Student: The binder covers a glutamate-rich surface, mostly helix and loop, on an Mth938-like domain-containing protein from Gammaproteobacteria.

The target: MDLTLHKPDDTYFVRSFGPEGITVTNTVYPYSLVLSGEKLVSDWPVRSVDALDESHLEPILALEPEIVVLGTGAEHVFPEPKLLMRFYERGIGLETMTTPAACRTFNVLLSEKRNVVAALIQD

The starting nanobody, numbered sequentially along its chain: QVQLVESGGGVVQTGDSLMLSCTVSGHTFNISRAGWFRQTPRKQREFVAAIRTILGTEIYGNSVKGRFTVSRDNAKNMVYLRMNSLKPEDTAVYFCAVLLFGQGGGNEEENYKYWGQGTQVTVSS

Here is the predicted structure of the unmutated complex.
Amino acid sequence: MDLTLHKPDDTYFVRSFGPEGITVTNTVYPYSLVLSGEKLVSDWPVRSVDALDESHLEPILALEPEIVVLGTGAEHVFPEPKLLMRFYERGIGLETMTTPAACRTFNVLLSEKRNVVAALIQD
Amino acid sequence: QVQLVESGGGVVQTGDSLMLSCTVSGHTFNISRAGWFRQTPRKQREFVAAIRTILGTEIYGNSVKGRFTVSRDNAKNMVYLRMNSLKPEDTAVYFCAVLLFGQGGGNEEENYKYWGQGTQVTVSS
């Protein structure tokens, strides 16, 4: 699916997603990733929410987000409450949804100039 | 609800080294950066150095890069500034400050939420 949003130059955004993966700006990524408008972490080794643990949150937190959009894969899966607490205690907003929905939501929040980080799980 | 207390200031000679300490207490979980600013006699606060709490990445202002080192001790909730090769132009009140998650932006003083009282460093020629 092509997400036709107009972005300022030099900003990471989700251009499209499909069976081949997620296209960020001009590059297709077949595996899970973490991104903001300014930085991309393409070696995020999470394949499912069930495998998500506290060490996996470091790449997300290092981007110093206001809000995190967590894409849980093809289906919406709720993370363990202890992981939700890691965001809450830091004053970070967390929205969980399917990965396709997270791609769309990230682009919207980015276009609104929010300090958003997307954590996008793909299997 | 974060309190910051600086120590280690004083009068030193050009070329000397000095280490400042900052005790960080209170609700510290939402701190994303901890660091140092200085206010010269000209009244502008200048960014000196900061350290990110997640990965420990060090950030330096151009005027101190290569001479100053920022570090932290998480067990003691301390942030340090080691200042080497001090110059008269380093004379200032040095402040410890913290930036919270979600504040965004760069290392401008308006982005830092909590501040210490400051400690004077005077470098004689």

How do they meet?

Tutor: The structures and outcomes here are all computed predictions, not measurements. Target E64 forms salt bridges with binder R33 and R52, and a hydrogen bond with S32. Binder I54 and L55, in CDR2, rest on the helix bearing target A62, while F101, in CDR3, lies against target L61, E64, R90 and I92.

Student: The first round swaps binder R52->L/L55->P. Is that a stronger binder or a weaker one?

Tutor: Far weaker, by prediction. Leucine cannot keep the salt bridge to target E64, and proline may distort CDR2 beside target A62. No reliable pose emerges, and neither swap can be singled out.

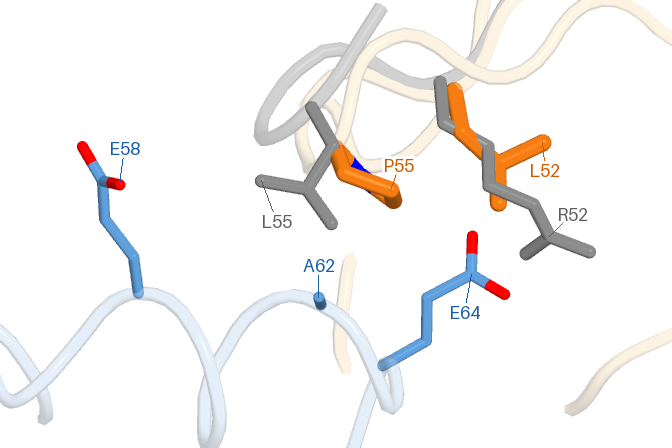
R52->L/L55->P overlaid on the earlier pose, with old side chains gray, new ones orange, and target E58, A62 and E64 blue. In every panel, a dashed line is a polar contact in that particular model; only those that persist from model to model count as bonds in the text.

Student: Would R52->K/I54->L improve on the parent sequence?

Tutor: No, it is a large predicted setback. Charge and hydrophobicity are conserved, yet the pose becomes uncertain. Shape may matter where binder I54 fits against target E58, L61 and A62, though the swaps are not separated.

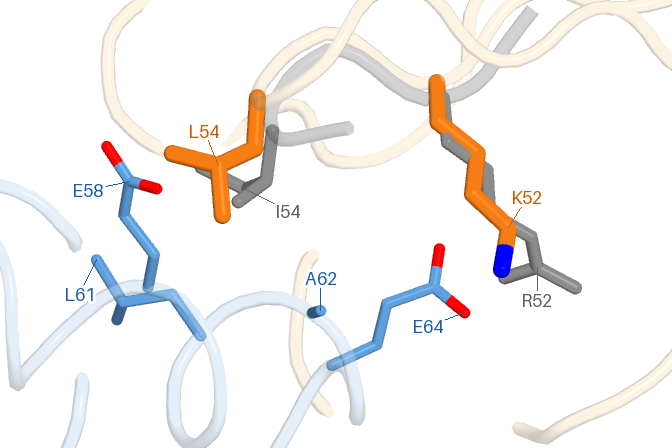
R52->K/I54->L with target E58, L61, A62 and E64.

Student: True or false: F29->L/G104->R changes binding very little.

Tutor: False; predicted binding improves, and both swaps enter the parent sequence. In CDR1, L29 settles against target E89, which phenylalanine only grazed. In CDR3, glycine only brushed target N115, whereas R104 hydrogen-bonds to the backbone of target K113 and leans on R114. Binder L55 also gains target E58. Either swap could supply the benefit.

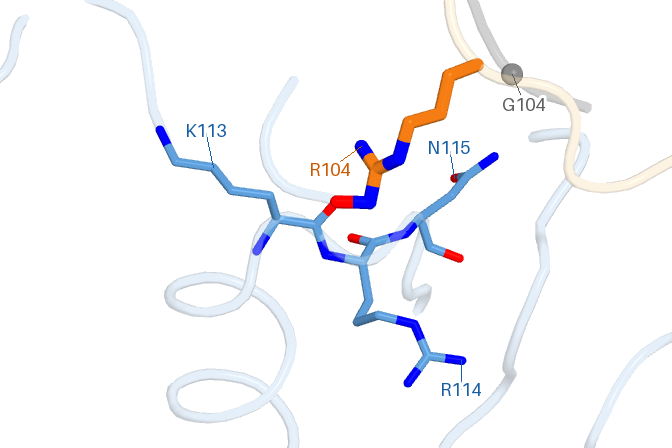
G104->R with target K113, R114 and N115.

Student: In which direction does F101->Y push binding?

Tutor: Downward, in the prediction. Both rings contact target E64, R90 and I92, while target E58 trades binder L55 for I54. These contacts do not explain the loss; perhaps the added hydroxyl is costly to bury.

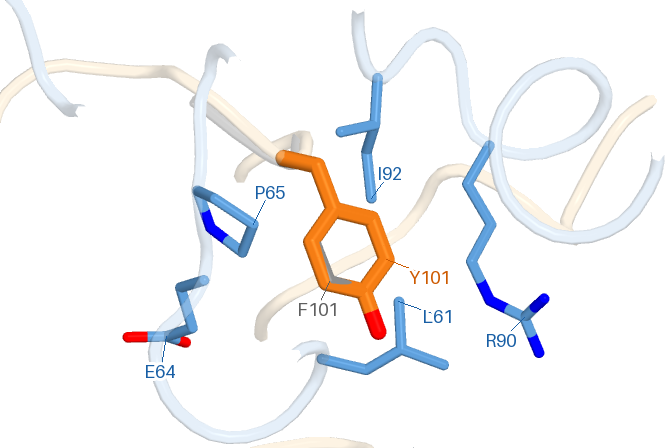
F101->Y with target L61, E64, P65, R90 and I92.

Student: How would you rate I54->Y?

Tutor: Most likely very harmful, with no dependable pose predicted. Isoleucine sits against target L61 and A62, where a bulky aromatic ring may not fit.

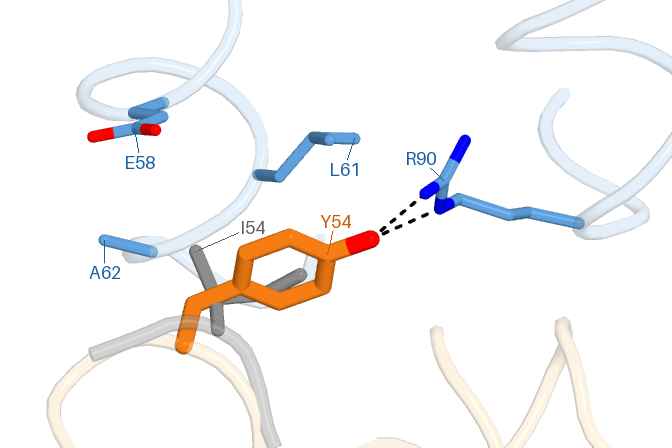
I54->Y with target E58, L61, A62 and R90.

Student: Is L29->Y/R104->L stronger or weaker than the parent sequence?

Tutor: Much weaker, as modelled, and its placement is uncertain. Tyrosine may crowd target E89, while leucine lacks arginine's polar reach toward the backbone of target K113. Either could be responsible.

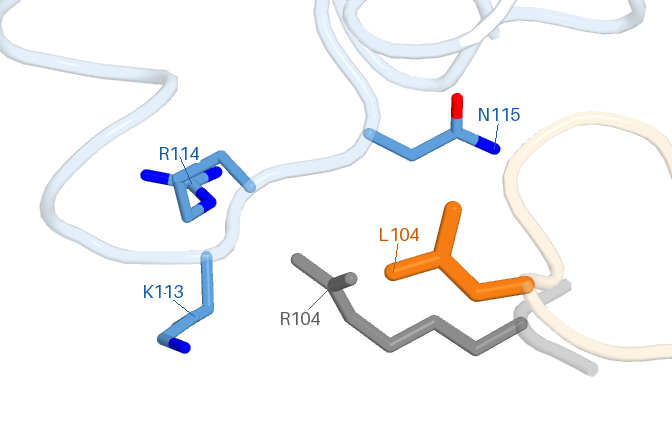
R104->L overlaid on the earlier pose, with target K113, R114 and N115.

Student: Would adopting H27->F/R52->L be an improvement?

Tutor: No, a major predicted setback, without a trustworthy pose. H27, in CDR1, hardly reaches target E89, whereas R52 pairs with target E64. Both rounds with leucine at 52 fare badly, suggesting that the charge helps, but each includes another swap.

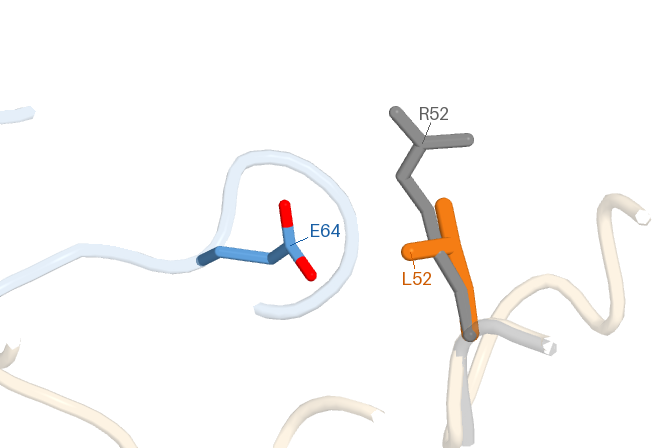
R52->L overlaid on the earlier pose, with target E64.

Student: True or false: H27->E/S32->R makes little difference.

Tutor: False; computed binding deteriorates sharply, leaving no clear pose. Glutamate brings negative charge near target E89. Arginine might seem suited to target E64, but it replaces a small CDR1 serine already against that residue and may lack room.

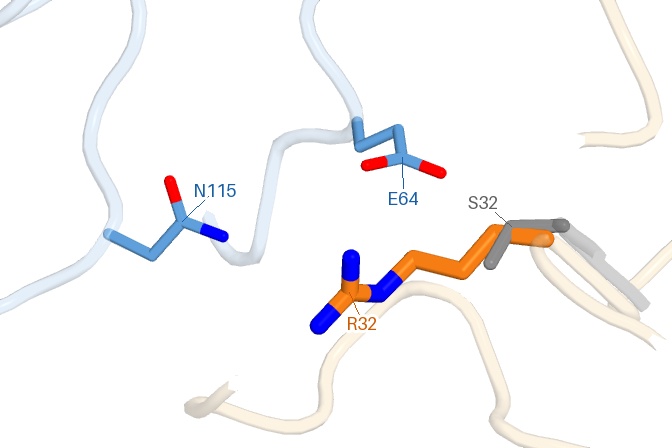
S32->R with target E64 and N115.

Student: Which way does R52->K/L55->P move binding?

Tutor: Steeply downward, by prediction, with the pose unresolved. Lysine may not reproduce arginine's bridge to target E64. Proline replaces a leucine touching target E58 and A62 and restricts the backbone. It appears in two poor variants, though never alone.

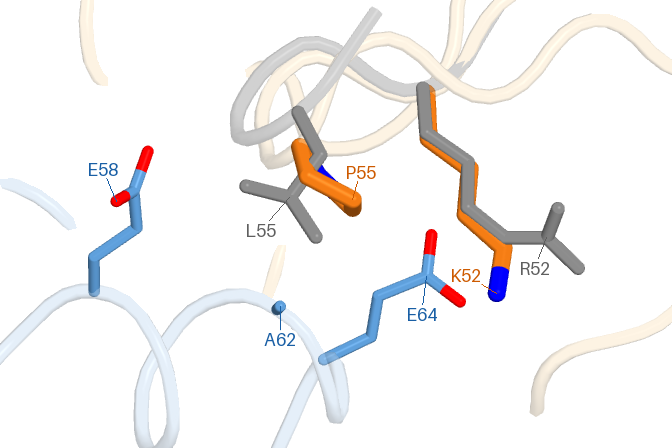
R52->K/L55->P overlaid on the earlier pose, with target E58, A62 and E64.

Student: How does N30->R rate?

Tutor: Beneficial, the prediction suggests, so it joins the parent sequence. This CDR1 position lies against target R90 before and after, so the contacts leave the gain unexplained. Extra positive charge may suit the generally acidic surface.

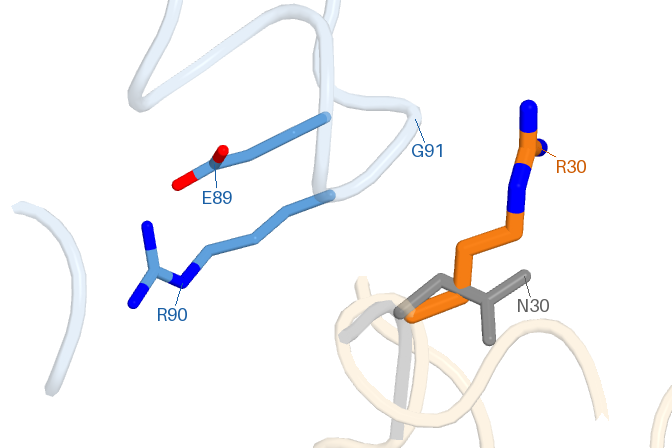
N30->R with target E89, R90 and G91.

Student: Does R52->K/L99->K make a stronger binder or a weaker one?

Tutor: A stronger one, as computed, and both swaps carry forward. K52 loses the salt bridge and only skims target E64, while position 99, in CDR3, has no lasting target contact either way. However, binder S32 regains its hydrogen bond to target E64, and R104 its bond to the backbone of target K113. The benefit may be indirect. The bridge from 52 is evidently dispensable here, so K52 alone need not explain the earlier losses.

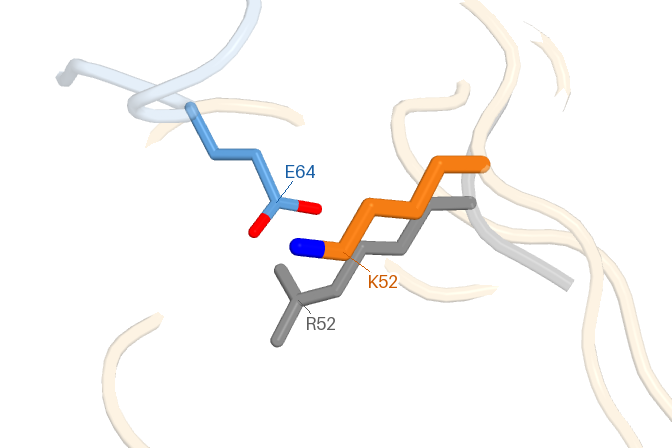
R52->K with target E64.

Student: Would S32->R/I54->R improve on this parent sequence?

Tutor: No, a severe setback is predicted, with no convincing pose. The swaps remove serine's hydrogen bond to target E64 and isoleucine's nonpolar fit against target L61 and A62. Positive charge apparently does not help everywhere.

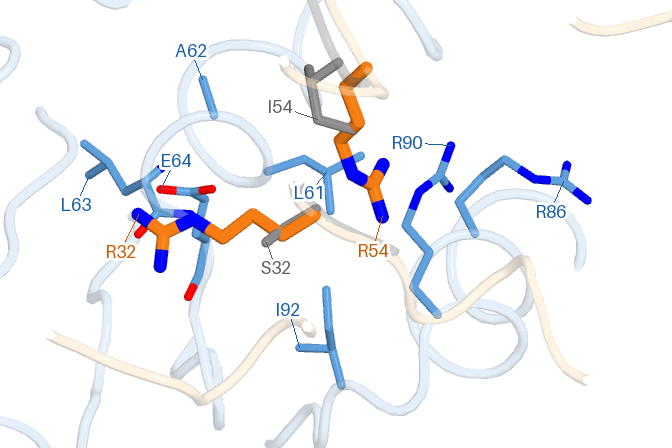
S32->R/I54->R overlaid on the earlier pose, with target residues including L61, A62 and E64.

Student: True or false: L29->S changes binding very little.

Tutor: True, by prediction, and the parent sequence keeps L29. Serine still touches target E89 and adds a hydrogen bond to its backbone, perhaps offsetting the smaller nonpolar surface.

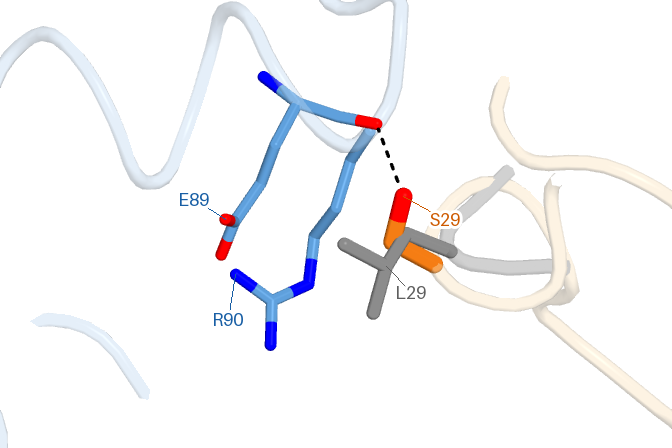
L29->S with target E89 and R90.

Student: Where does L29->S/F101->Y send binding?

Tutor: Downward, as modelled. S29 again bonds to the backbone of target E89, while Y101 keeps the ring's contacts and adds target L61. Since serine alone is neutral and tyrosine alone hurts in an earlier round, tyrosine is the likely cause.

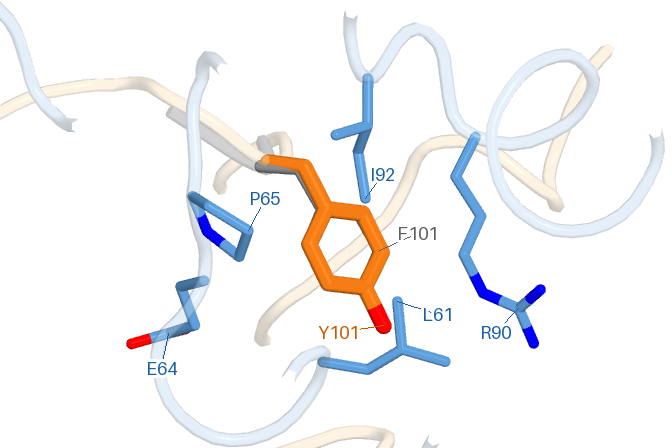
F101->Y with target L61, E64, P65, R90 and I92.

Student: What is your rating of I54->S/G102->V?

Tutor: Most likely very harmful to predicted binding. S54 keeps target L61 but loses A62. In CDR3, the G102 backbone hydrogen-bonds to target N115 and the backbones of E64 and P65; valine loses these bonds and merely grazes target G91. Bonds from binder S32 to target E64 and from R104 to the target R114 backbone also vanish. Glycine may permit a close approach that valine blocks, though either swap could contribute.

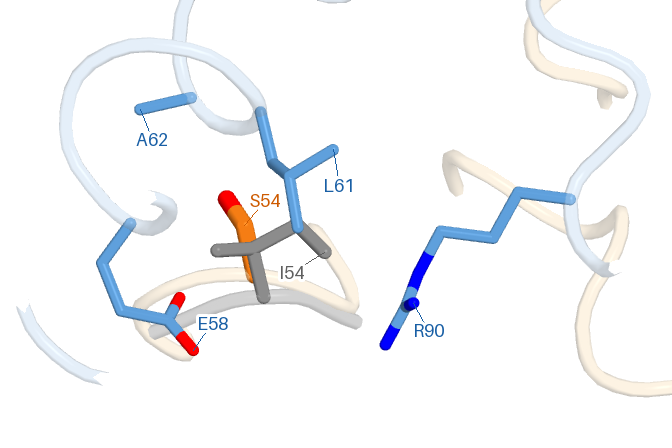
I54->S with target E58, L61, A62 and R90.

Student: Which design comes out best?

Tutor: The one carrying F29->L/N30->R/R52->K/L99->K/G104->R. It is predicted to bind far better than the start, with a confidently modelled interface.

Its sequence: QVQLVESGGGVVQTGDSLMLSCTVSGHTLRISRAGWFRQTPRKQREFVAAIKTILGTEIYGNSVKGRFTVSRDNAKNMVYLRMNSLKPEDTAVYFCAVKLFGQRGGNEEENYKYWGQGTQVTVSS

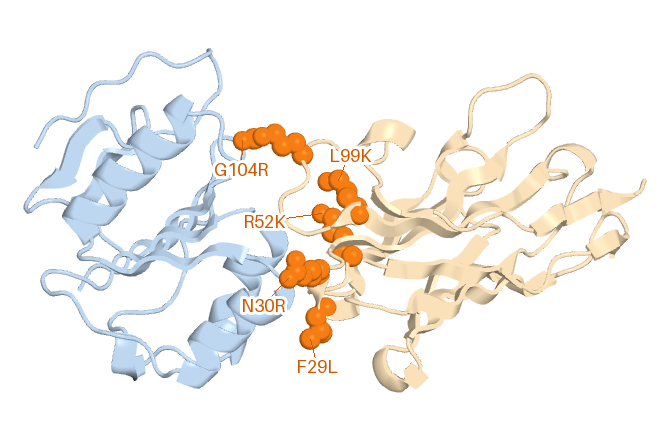
The final complex, with the target pale blue, the binder pale orange and changed side chains as orange spheres.

Student: So what does this target want from a binder?

Tutor: The predictions favor surrounding target E64 with a small hydrogen-bonding S32, a positive R33 and the backbone of G102. They favor nonpolar side chains alongside: I54 on target L61 and A62, L55 by target E58, and F101 against target R90 and I92. Binder R30 rests on target R90, and R104 bridges to target E38 while bonding to the backbones of K113 and R114. Position 29 accepts leucine or serine, and 52 accepts lysine alongside K99.

They disfavor tyrosine at 54 or 101. On the weaker evidence of paired swaps, they also discourage other replacements of I54, arginine at 32, leucine at 52 or 104, proline at 55 and valine at 102.